# Substitutions in a nanobody designed against a thioredoxin family protein

Target, a thioredoxin family protein from Neptunomonas japonica: MKSYKALFELGDNFHTYVGRGTPQERQAVAKISALLEVPQTLPQATLDALSEVTERYYLLVAGEMWCPDCQINITALNKMCELQPKIQMAVISKGRAEDEIMESLGLDKILIPVVAILDRSFQVVGRFVEKPVSVSNPEERIQQAYSEGEYLSETLCEVLEQIK

Starting nanobody, numbered sequentially rather than by an antibody scheme: QVQLQESGGGLVQAGGSLRLSCAASGSVDSIQRLTWYRQAPGKQREWVATMYRSGMTLYASSVEGRFTLSRDNAKNTVYLQMNSLKPEDTAVYYCNLNYGIRDYWGQGTQVTVSS

The two are predicted to dock like this:
């Protein structure tokens, strides 16, 4: 099995990851990217918390462009990395994650996106699995709102709360 | 290993209040996230509320304004104060403490709200 550092070095940057998608998948990501530029999508409290990160962190992300949760959440995490360069991201396939990191993250299966949150020494300090906990409710209204990008800040908050 | 013990459930009339407790056998200082879920008979488990390590809280829209999370680090206990209870709040309530890659679950406590 490869180390987290080796896997991070093998992973795609966001641009390469997005480039693997179909035109429709890339357009879905572009829509989320545009929402992340709208004022109020990321509250000032979230931006302030992000600015307070002073140490190096790595996000090793398992994701696929065909996955709507990946289109939403990996795009949000990319915006986090743009806003706070101390946080860097690399994307690996779902299959690679099943083979290499599922057990060490304490997971019985990979429901993408999956993020290993790593400190400067590539030691696991947390994880993010699939979508924010606040959208776990099966209510159709909540699931629709989530799919439209109304919970993007929650994704950042869940990761930020594990690295402060 | 952390063990969780929920308590405070019971039968209450609509409009009433209950305070649920989740006592941990270990420190709650280092938790990344504490979460209450609930599950009514025949339904999927649903998220109720989360408190992050920073103290930031989020609530499901169905309970916002009525339910309040808190914790007491000295007692290793987390609380869910439930006010203005409705029959729709009837469920088994579960606490979940997350310490990064480790999750711990309580056994659940029954809340029944009569009309």
């Amino acid at each position: 099995m490869k180390s987290y550092k080796a896997l991070f070095e093998l992973g795609d940057n966001f641009h390469t990851y997005v480039g693997r998608g179909t035109p429709q998948e890339r357009q879905a990501v572009a829509k989320i990217s545009a929402l992340l530029e709208v004022p109020q999508t990321l509250p000032q409290a979230t931006l302030d918390a992000l600015s307070e990160v002073t140490e190096r962190y790595y996000l090793l992300v398992a994701g696929e462009m065909w996955c709507p949760d990946c289109q939403i959440n990996i795009t949000a995490l990319n915006k986090m990395c743009e806003l706070q360069p101390k946080i860097q991201m690399a994307v690996i396939s779902k299959g690679r994650a099943e083979d290499e990191i599922m057990e060490s993250l304490g997971l019985d299966k990979i429901l993408i996106p999956v993020v290993a949150i790593l400190d400067r020494s590539f030691q696991v300090v947390g994880r993010f699995v699939e979508k924010p906990v606040s959208v776990s409710n099966p209510e159709e209204r909540i699931q629709q709102a989530y799919s439209e990008g109304e919970y993007l800040s929650e994704t950042l908050c869940e990761v930020l709360e594990q690295i402060k | 290993q952390v063990q969780l013990q929920e308590s405070g459930g019971g039968l209450v009339q609509a409009g009433g209040s209950l305070r649920l407790s989740c006592a941990a056998s270990g420190s709650v200082d280092s938790i990344q996230r504490l979460t209450w879920y609930r599950q009514a008979p025949g339904k999927q488990r649903e998220w109720v509320a989360t408190m992050y390590r920073s103290g930031m809280t989020l609530y499901a829209s169905s309970v916002e304004g009525r339910f309040t999370l808190s914790r007491d680090n000295a007692k290793n206990t987390v609380y869910l104060q439930m006010n203005s209870l409705k029959p729709e709040d009837t469920a088994v309530y579960y606490c979940n403490l997350n310490y990064g890659i480790r999750d711990y679950w309580g056994q659940g406590t029954q809340v029944t709200v009569s009309s």

All structures and binding outcomes here are a computer model's predictions, not measurements.

## Asn98Gln and Ile101Val

The variant with Asn98Gln and Ile101Val, both in CDR3, scores above the starting design and becomes the running best. Asn98 has no stable contact, whereas glutamine, one methylene longer, hydrogen-bonds to target Gln162. Val101 keeps isoleucine's contact with target Leu105 and its backbone hydrogen bond to Arg127, but packs against Val124 instead of Arg127. Either substitution could explain the gain.

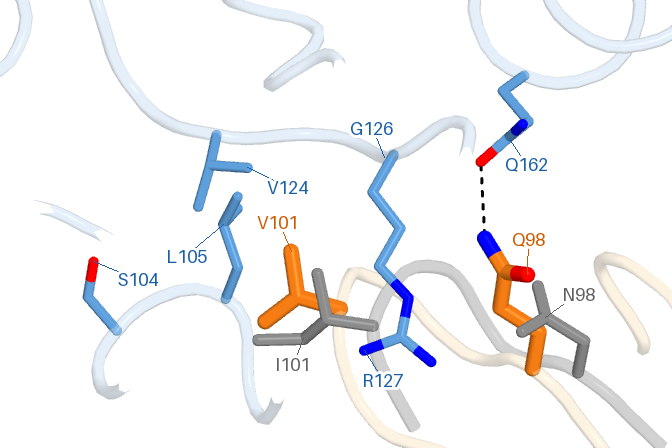
Ile101Val and Asn98Gln, with old side chains gray, new ones orange, and target residues including Leu105, Arg127 and Gln162 blue. Throughout, dashed lines are the polar contacts of just the one model drawn; the discussion ignores those that don't recur across predictions.

## Thr50Phe, Val101Trp and Asp103Glu

Together, Thr50Phe, Val101Trp and Asp103Glu are predicted to be very damaging, and the nanobody cannot be placed reliably. In the running best, Thr50 grazes target Val133, Val101 lies against Leu105 and Val124, and Asp103 forms a salt bridge with Arg127. Glutamate preserves the charge, so the two bulky aromatics are the likelier cause.

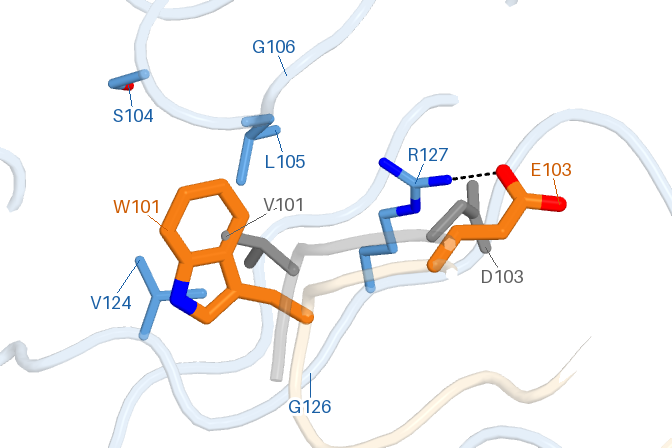
Val101Trp and Asp103Glu beside target Leu105, Val124 and Arg127.

## Arg33Tyr, Tyr52Lys and Met56Arg

With Arg33Tyr, Tyr52Lys and Met56Arg, the nanobody scores far below the running best and has no dependable pose. It gives up the arginine that pairs with target Glu158, the tyrosine that hydrogen-bonds to Glu158 and rests on it and Glu161, and a methionine brushing Cys157 and Glu161. Positive charge alone does not appear to satisfy this acidic helix.

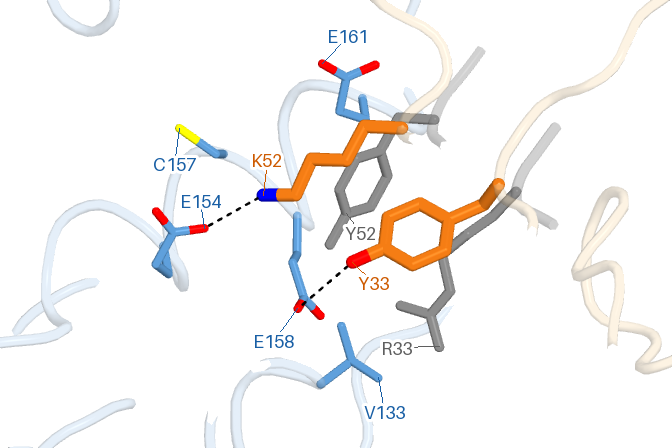
Tyr52Lys and Arg33Tyr near target Val133, Glu158 and Glu161.

## Tyr52His and Val101Tyr

The Tyr52His and Val101Tyr variant is predicted to bind far worse, and its position is uncertain. Histidine may be too short to reproduce tyrosine's hydrogen bond to target Glu158, while Tyr101 may fit poorly where valine meets target Leu105 and Val124.

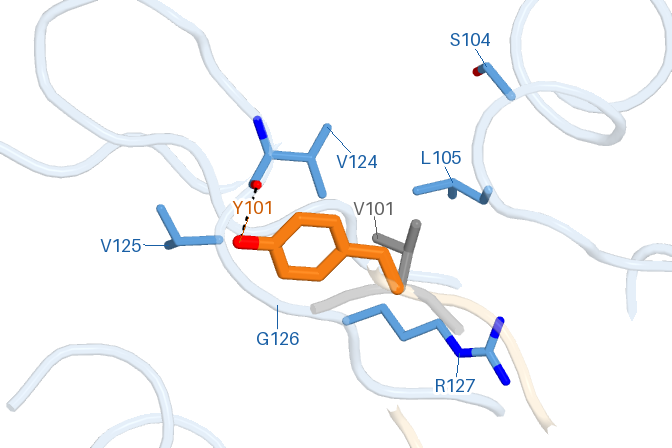
Val101Tyr with target Leu105, Val124 and Arg127.

## Thr50Phe and Met56Asp

Pairing Thr50Phe with Met56Asp in CDR2 is predicted to be severely damaging. Phe50 meets target Val133 more fully than threonine does, but Asp56 loses methionine's light contacts. Binder Arg33 gains contacts with target Glu161 and Gln162, yet binder Tyr52 and Ser54 lose their hydrogen bonds to Glu158 and Glu161. A carboxylate beside these glutamates plausibly unsettles the loop, though the phenylalanine may contribute.

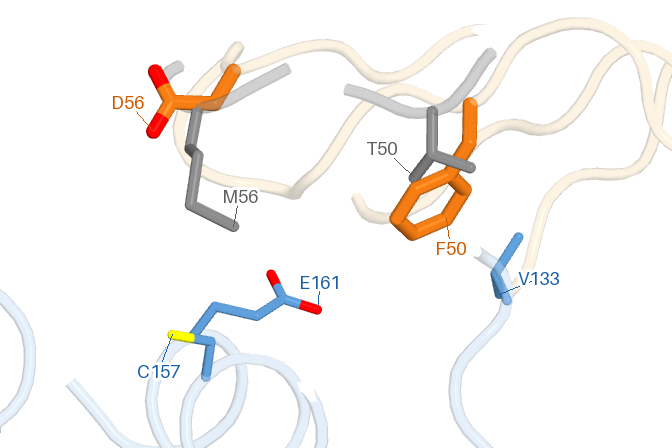
Thr50Phe and Met56Asp near target Val133, Cys157 and Glu161.

## Arg53Trp and Leu58Met

Arg53Trp with Leu58Met scores far below the running best, leaving no trustworthy pose. Before the change, Arg53 rests against target Lys164, and Leu58 only skims Ser134 and Glu154. Such modest contacts do not explain so large a drop.

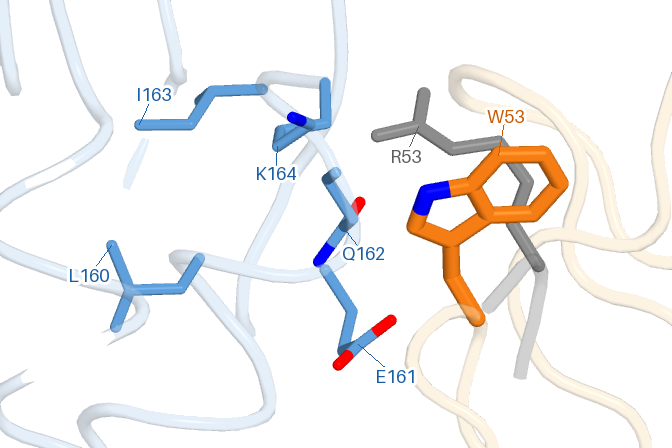
Arg53Trp beside target residues Leu160 through Lys164.

## Ser54Leu and Val101Trp

Carrying Ser54Leu and Val101Trp, the nanobody is predicted to bind worse. Leucine, which has no hydroxyl, loses both of serine's hydrogen bonds to target Glu161, and binder Ser61 loses its bond to Arg141. Trp101 keeps all of valine's contacts, so a large ring can be accommodated there, and the missing polar bonds are the more likely cost.

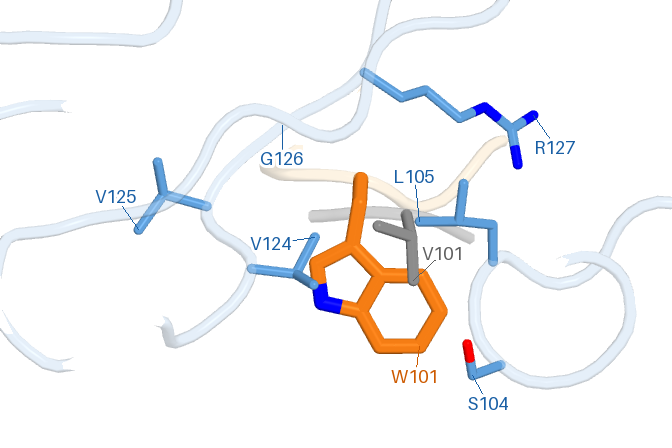
Val101Trp against target Leu105, Val124 and Arg127.

## Ile31Ala and Asp103Glu

Ile31Ala and Asp103Glu are jointly predicted to be advantageous, and both enter the running best. Position 31 in CDR1 makes no lasting contact either way, and Glu103 keeps the salt bridge to target Arg127. Binder Val101 shifts its packing from target Val124 to Arg127, and binder Ser61 changes hydrogen-bond partner from Arg141 to Glu139. These exchanges offer no clear reason for the gain.

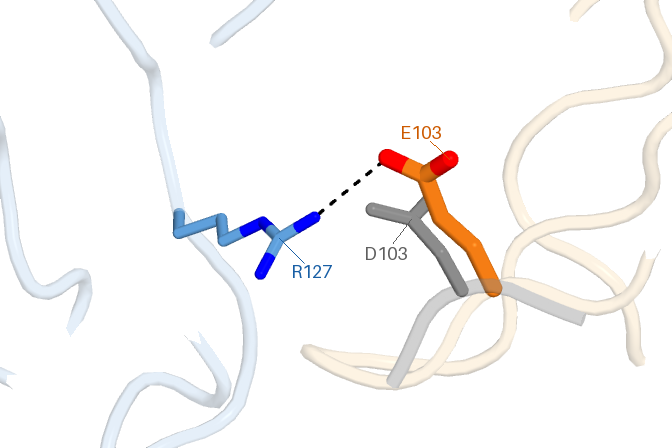
Asp103Glu next to target Arg127.

## Gln32Glu and Gln98Asn

The variant combining Gln32Glu and Gln98Asn scores far below the running best and cannot be positioned with confidence. Gln32 hydrogen-bonds to the backbone of target Val125, and glutamate cannot donate such a bond as an amide can. Gln98 lightly contacts target Arg127 and Gln162, which the shorter asparagine may fail to reach.

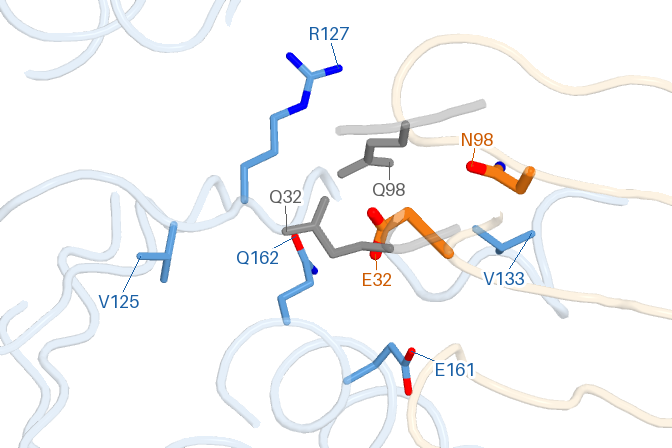
Gln32Glu and Gln98Asn near target Val125, Arg127 and Gln162.

## Arg33Lys and Ser54Thr

Arg33Lys plus Ser54Thr is predicted to be damaging. Lys33 retains the salt bridge to target Glu158, while Thr54 retains the hydrogen bond to Glu161 and adds packing against it. The contacts do not account for the decline: preserving an interaction need not preserve predicted binding.

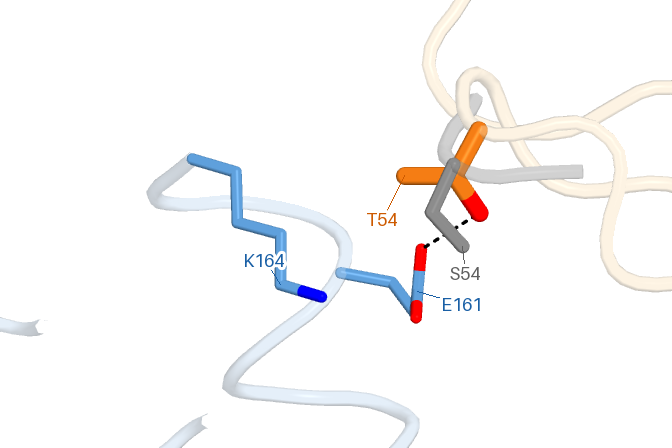
Ser54Thr with target Glu161 and Lys164.

## Ser30Asn, Gln32Asn and Leu58Ile

With Ser30Asn, Gln32Asn and Leu58Ile, the nanobody is predicted to bind better and becomes the running best. Asn32 keeps the bond to the backbone of target Val125 and adds a hydrogen bond and packing with Gln162. Position 30 still has no stable contact, position 58 remains marginal, and binder Ser61 loses its bond to target Glu139. An amide bridging two target segments is the likeliest benefit, although it is not tested alone.

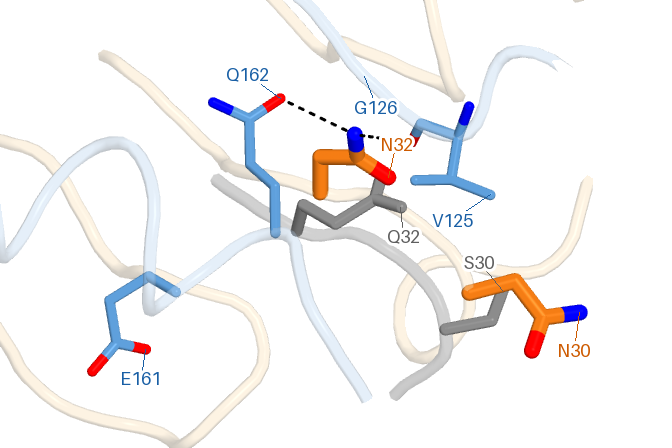
Gln32Asn and Ser30Asn near target Val125 and Gln162.

## Met56Tyr and Gln98Asp

Met56Tyr and Gln98Asp are predicted to be tolerated, scoring about level with the running best, and are not kept. Tyr56 packs against target Cys157 instead of Glu161, and Asp98 trades a hydrogen bond to Gln162 for a salt bridge to Arg127. Binder Val101 loses its contacts, while binder Gly100 and Arg102 gain hydrogen bonds to target Arg127 and Ser104. Gains and losses seem to cancel.

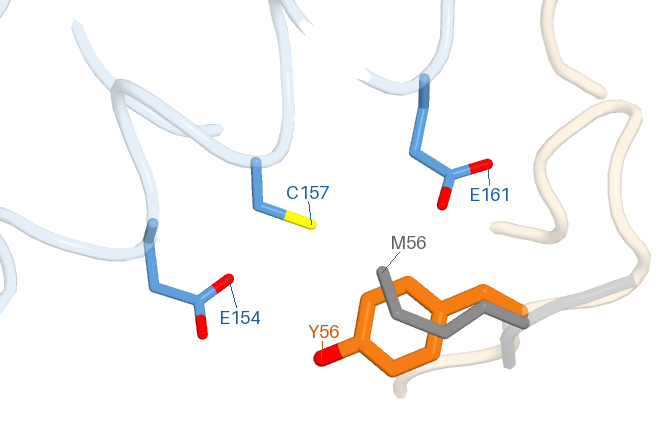
Met56Tyr beside target Glu154, Cys157 and Glu161.

## Tyr52Ser and Glu103Trp

Introducing Tyr52Ser and Glu103Trp is predicted to be highly damaging, and no reliable complex emerges. Serine lacks the ring that covers target Glu158 and Glu161, and tryptophan cannot form the salt bridge to target Arg127. Either loss could be responsible.

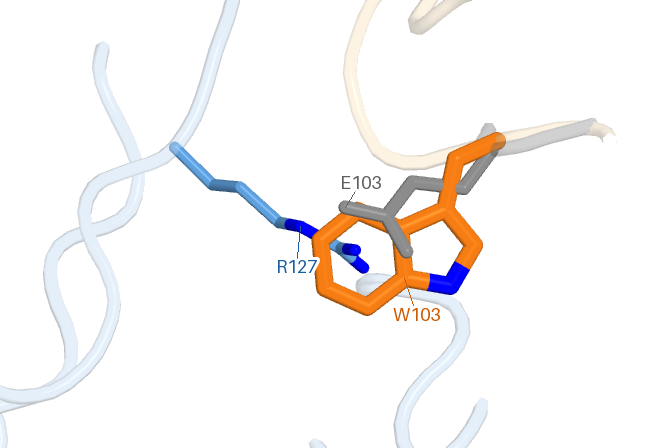
Glu103Trp near target Arg127, with the variant laid onto the earlier design's pose.

## Arg33Met and Gly100Arg

The Arg33Met and Gly100Arg variant scores above the running best and replaces it. Met33 exchanges the salt bridge to target Glu158 for packing against Val133 and Glu158. Arg100 settles against target Val125, which glycine only grazes. Binder Met56 gains contact with target Cys157, while binder Tyr52 loses its hydrogen bond to Glu158. The added packing may outweigh these two polar interactions, and neither of them appears essential.

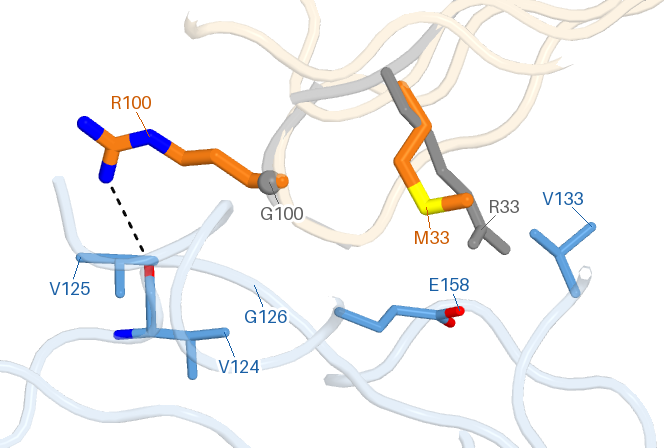
Gly100Arg and Arg33Met with target Val125, Val133 and Glu158.

## Arg100Leu and Arg102Tyr

Arg100Leu with Arg102Tyr leaves predicted binding about unchanged, so the running best stands. Leu100 lies against target Val125 as arginine does, suggesting that this contact depends on aliphatic carbons more than charge. Position 102 stays peripheral near target Gly106, and binder Gln44 picks up a contact with Pro138.

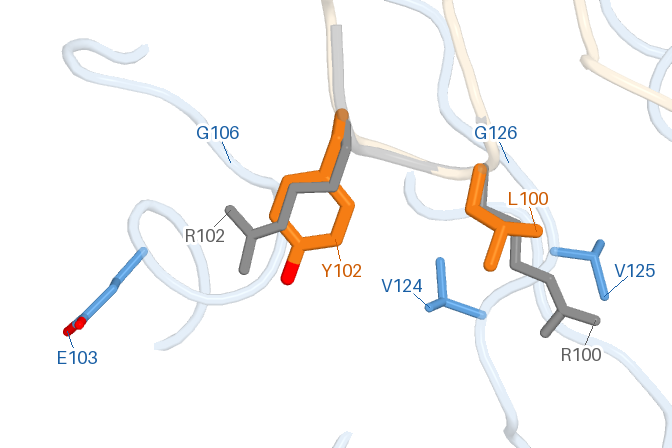
Arg100Leu and Arg102Tyr near target Glu103, Gly106 and Val125.

## Tyr52Phe and Arg100Gly

The variant bearing Tyr52Phe and Arg100Gly is predicted to bind far worse, and it adopts a different pose. Phe52 meets target Ala49, Leu160 and Glu161, leaving Glu158. Gly100 leaves target Val125 and hydrogen-bonds through its backbone to Ser153 and Glu154. The missing hydroxyl, the lost packing or a more flexible CDR3 could each favor this shift.

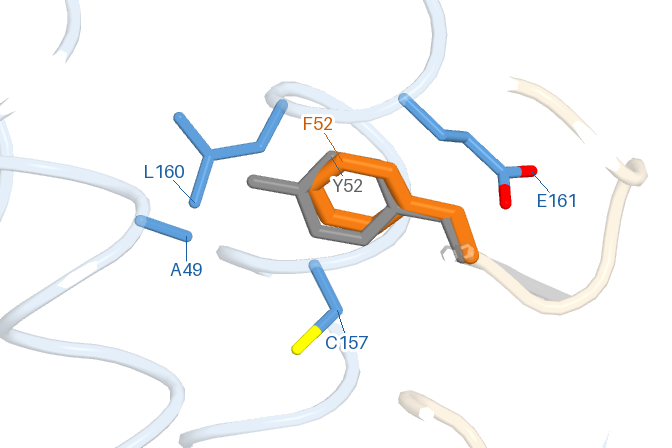
Tyr52Phe near target Ala49, Leu160 and Glu161, with the old binder laid onto the new pose.

## The overall best design

The best design is the Arg33Met and Gly100Arg variant, which also inherits Ser30Asn, Ile31Ala, Gln32Asn, Leu58Ile, Asn98Gln, Ile101Val and Asp103Glu. It is predicted to bind far better than the starting nanobody, with a confidently modelled interface.

Final sequence: QVQLQESGGGLVQAGGSLRLSCAASGSVDNANMLTWYRQAPGKQREWVATMYRSGMTIYASSVEGRFTLSRDNAKNTVYLQMNSLKPEDTAVYYCNLQYRVREYWGQGTQVTVSS

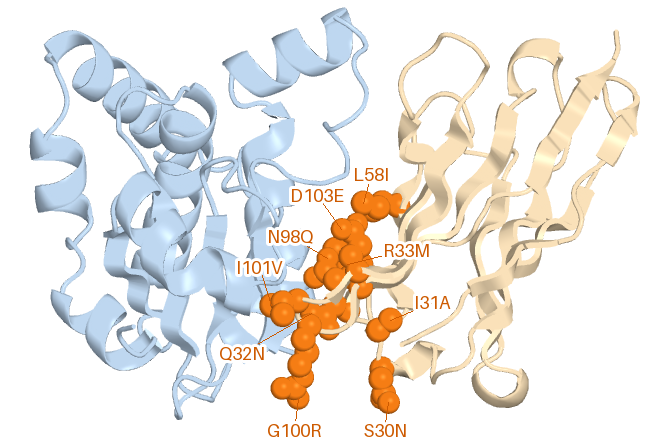
The final complex, with the target pale blue, the binder pale orange and side chains that differ from the start as orange spheres.

## What the predictions favor

Along the target helix bearing Cys157, Glu158 and Glu161, the predictions favor packing and neutral hydrogen-bonding groups: binder Met33, Tyr52, Ser54 and Met56. Every variant replacing Tyr52 scores far lower, although each also carries another substitution. Amides at binder positions 32 and 98 engage target Gln162, with Asn32 also reaching the Val125 backbone.

Around the target's Val125 to Arg127 strand, they favor a side chain with aliphatic length at binder position 100, valine at 101 with its backbone bond to Arg127, and an acid at 103 for the salt bridge. Framework Trp47, never varied, rests on target Val133 and Ser134 and bonds to Asn137.

The substitutions to avoid, judged only from combinations, are replacements of Tyr52 or Ser54, acids at 32 or 56, and large aromatics at 50, 53, 101 or 103.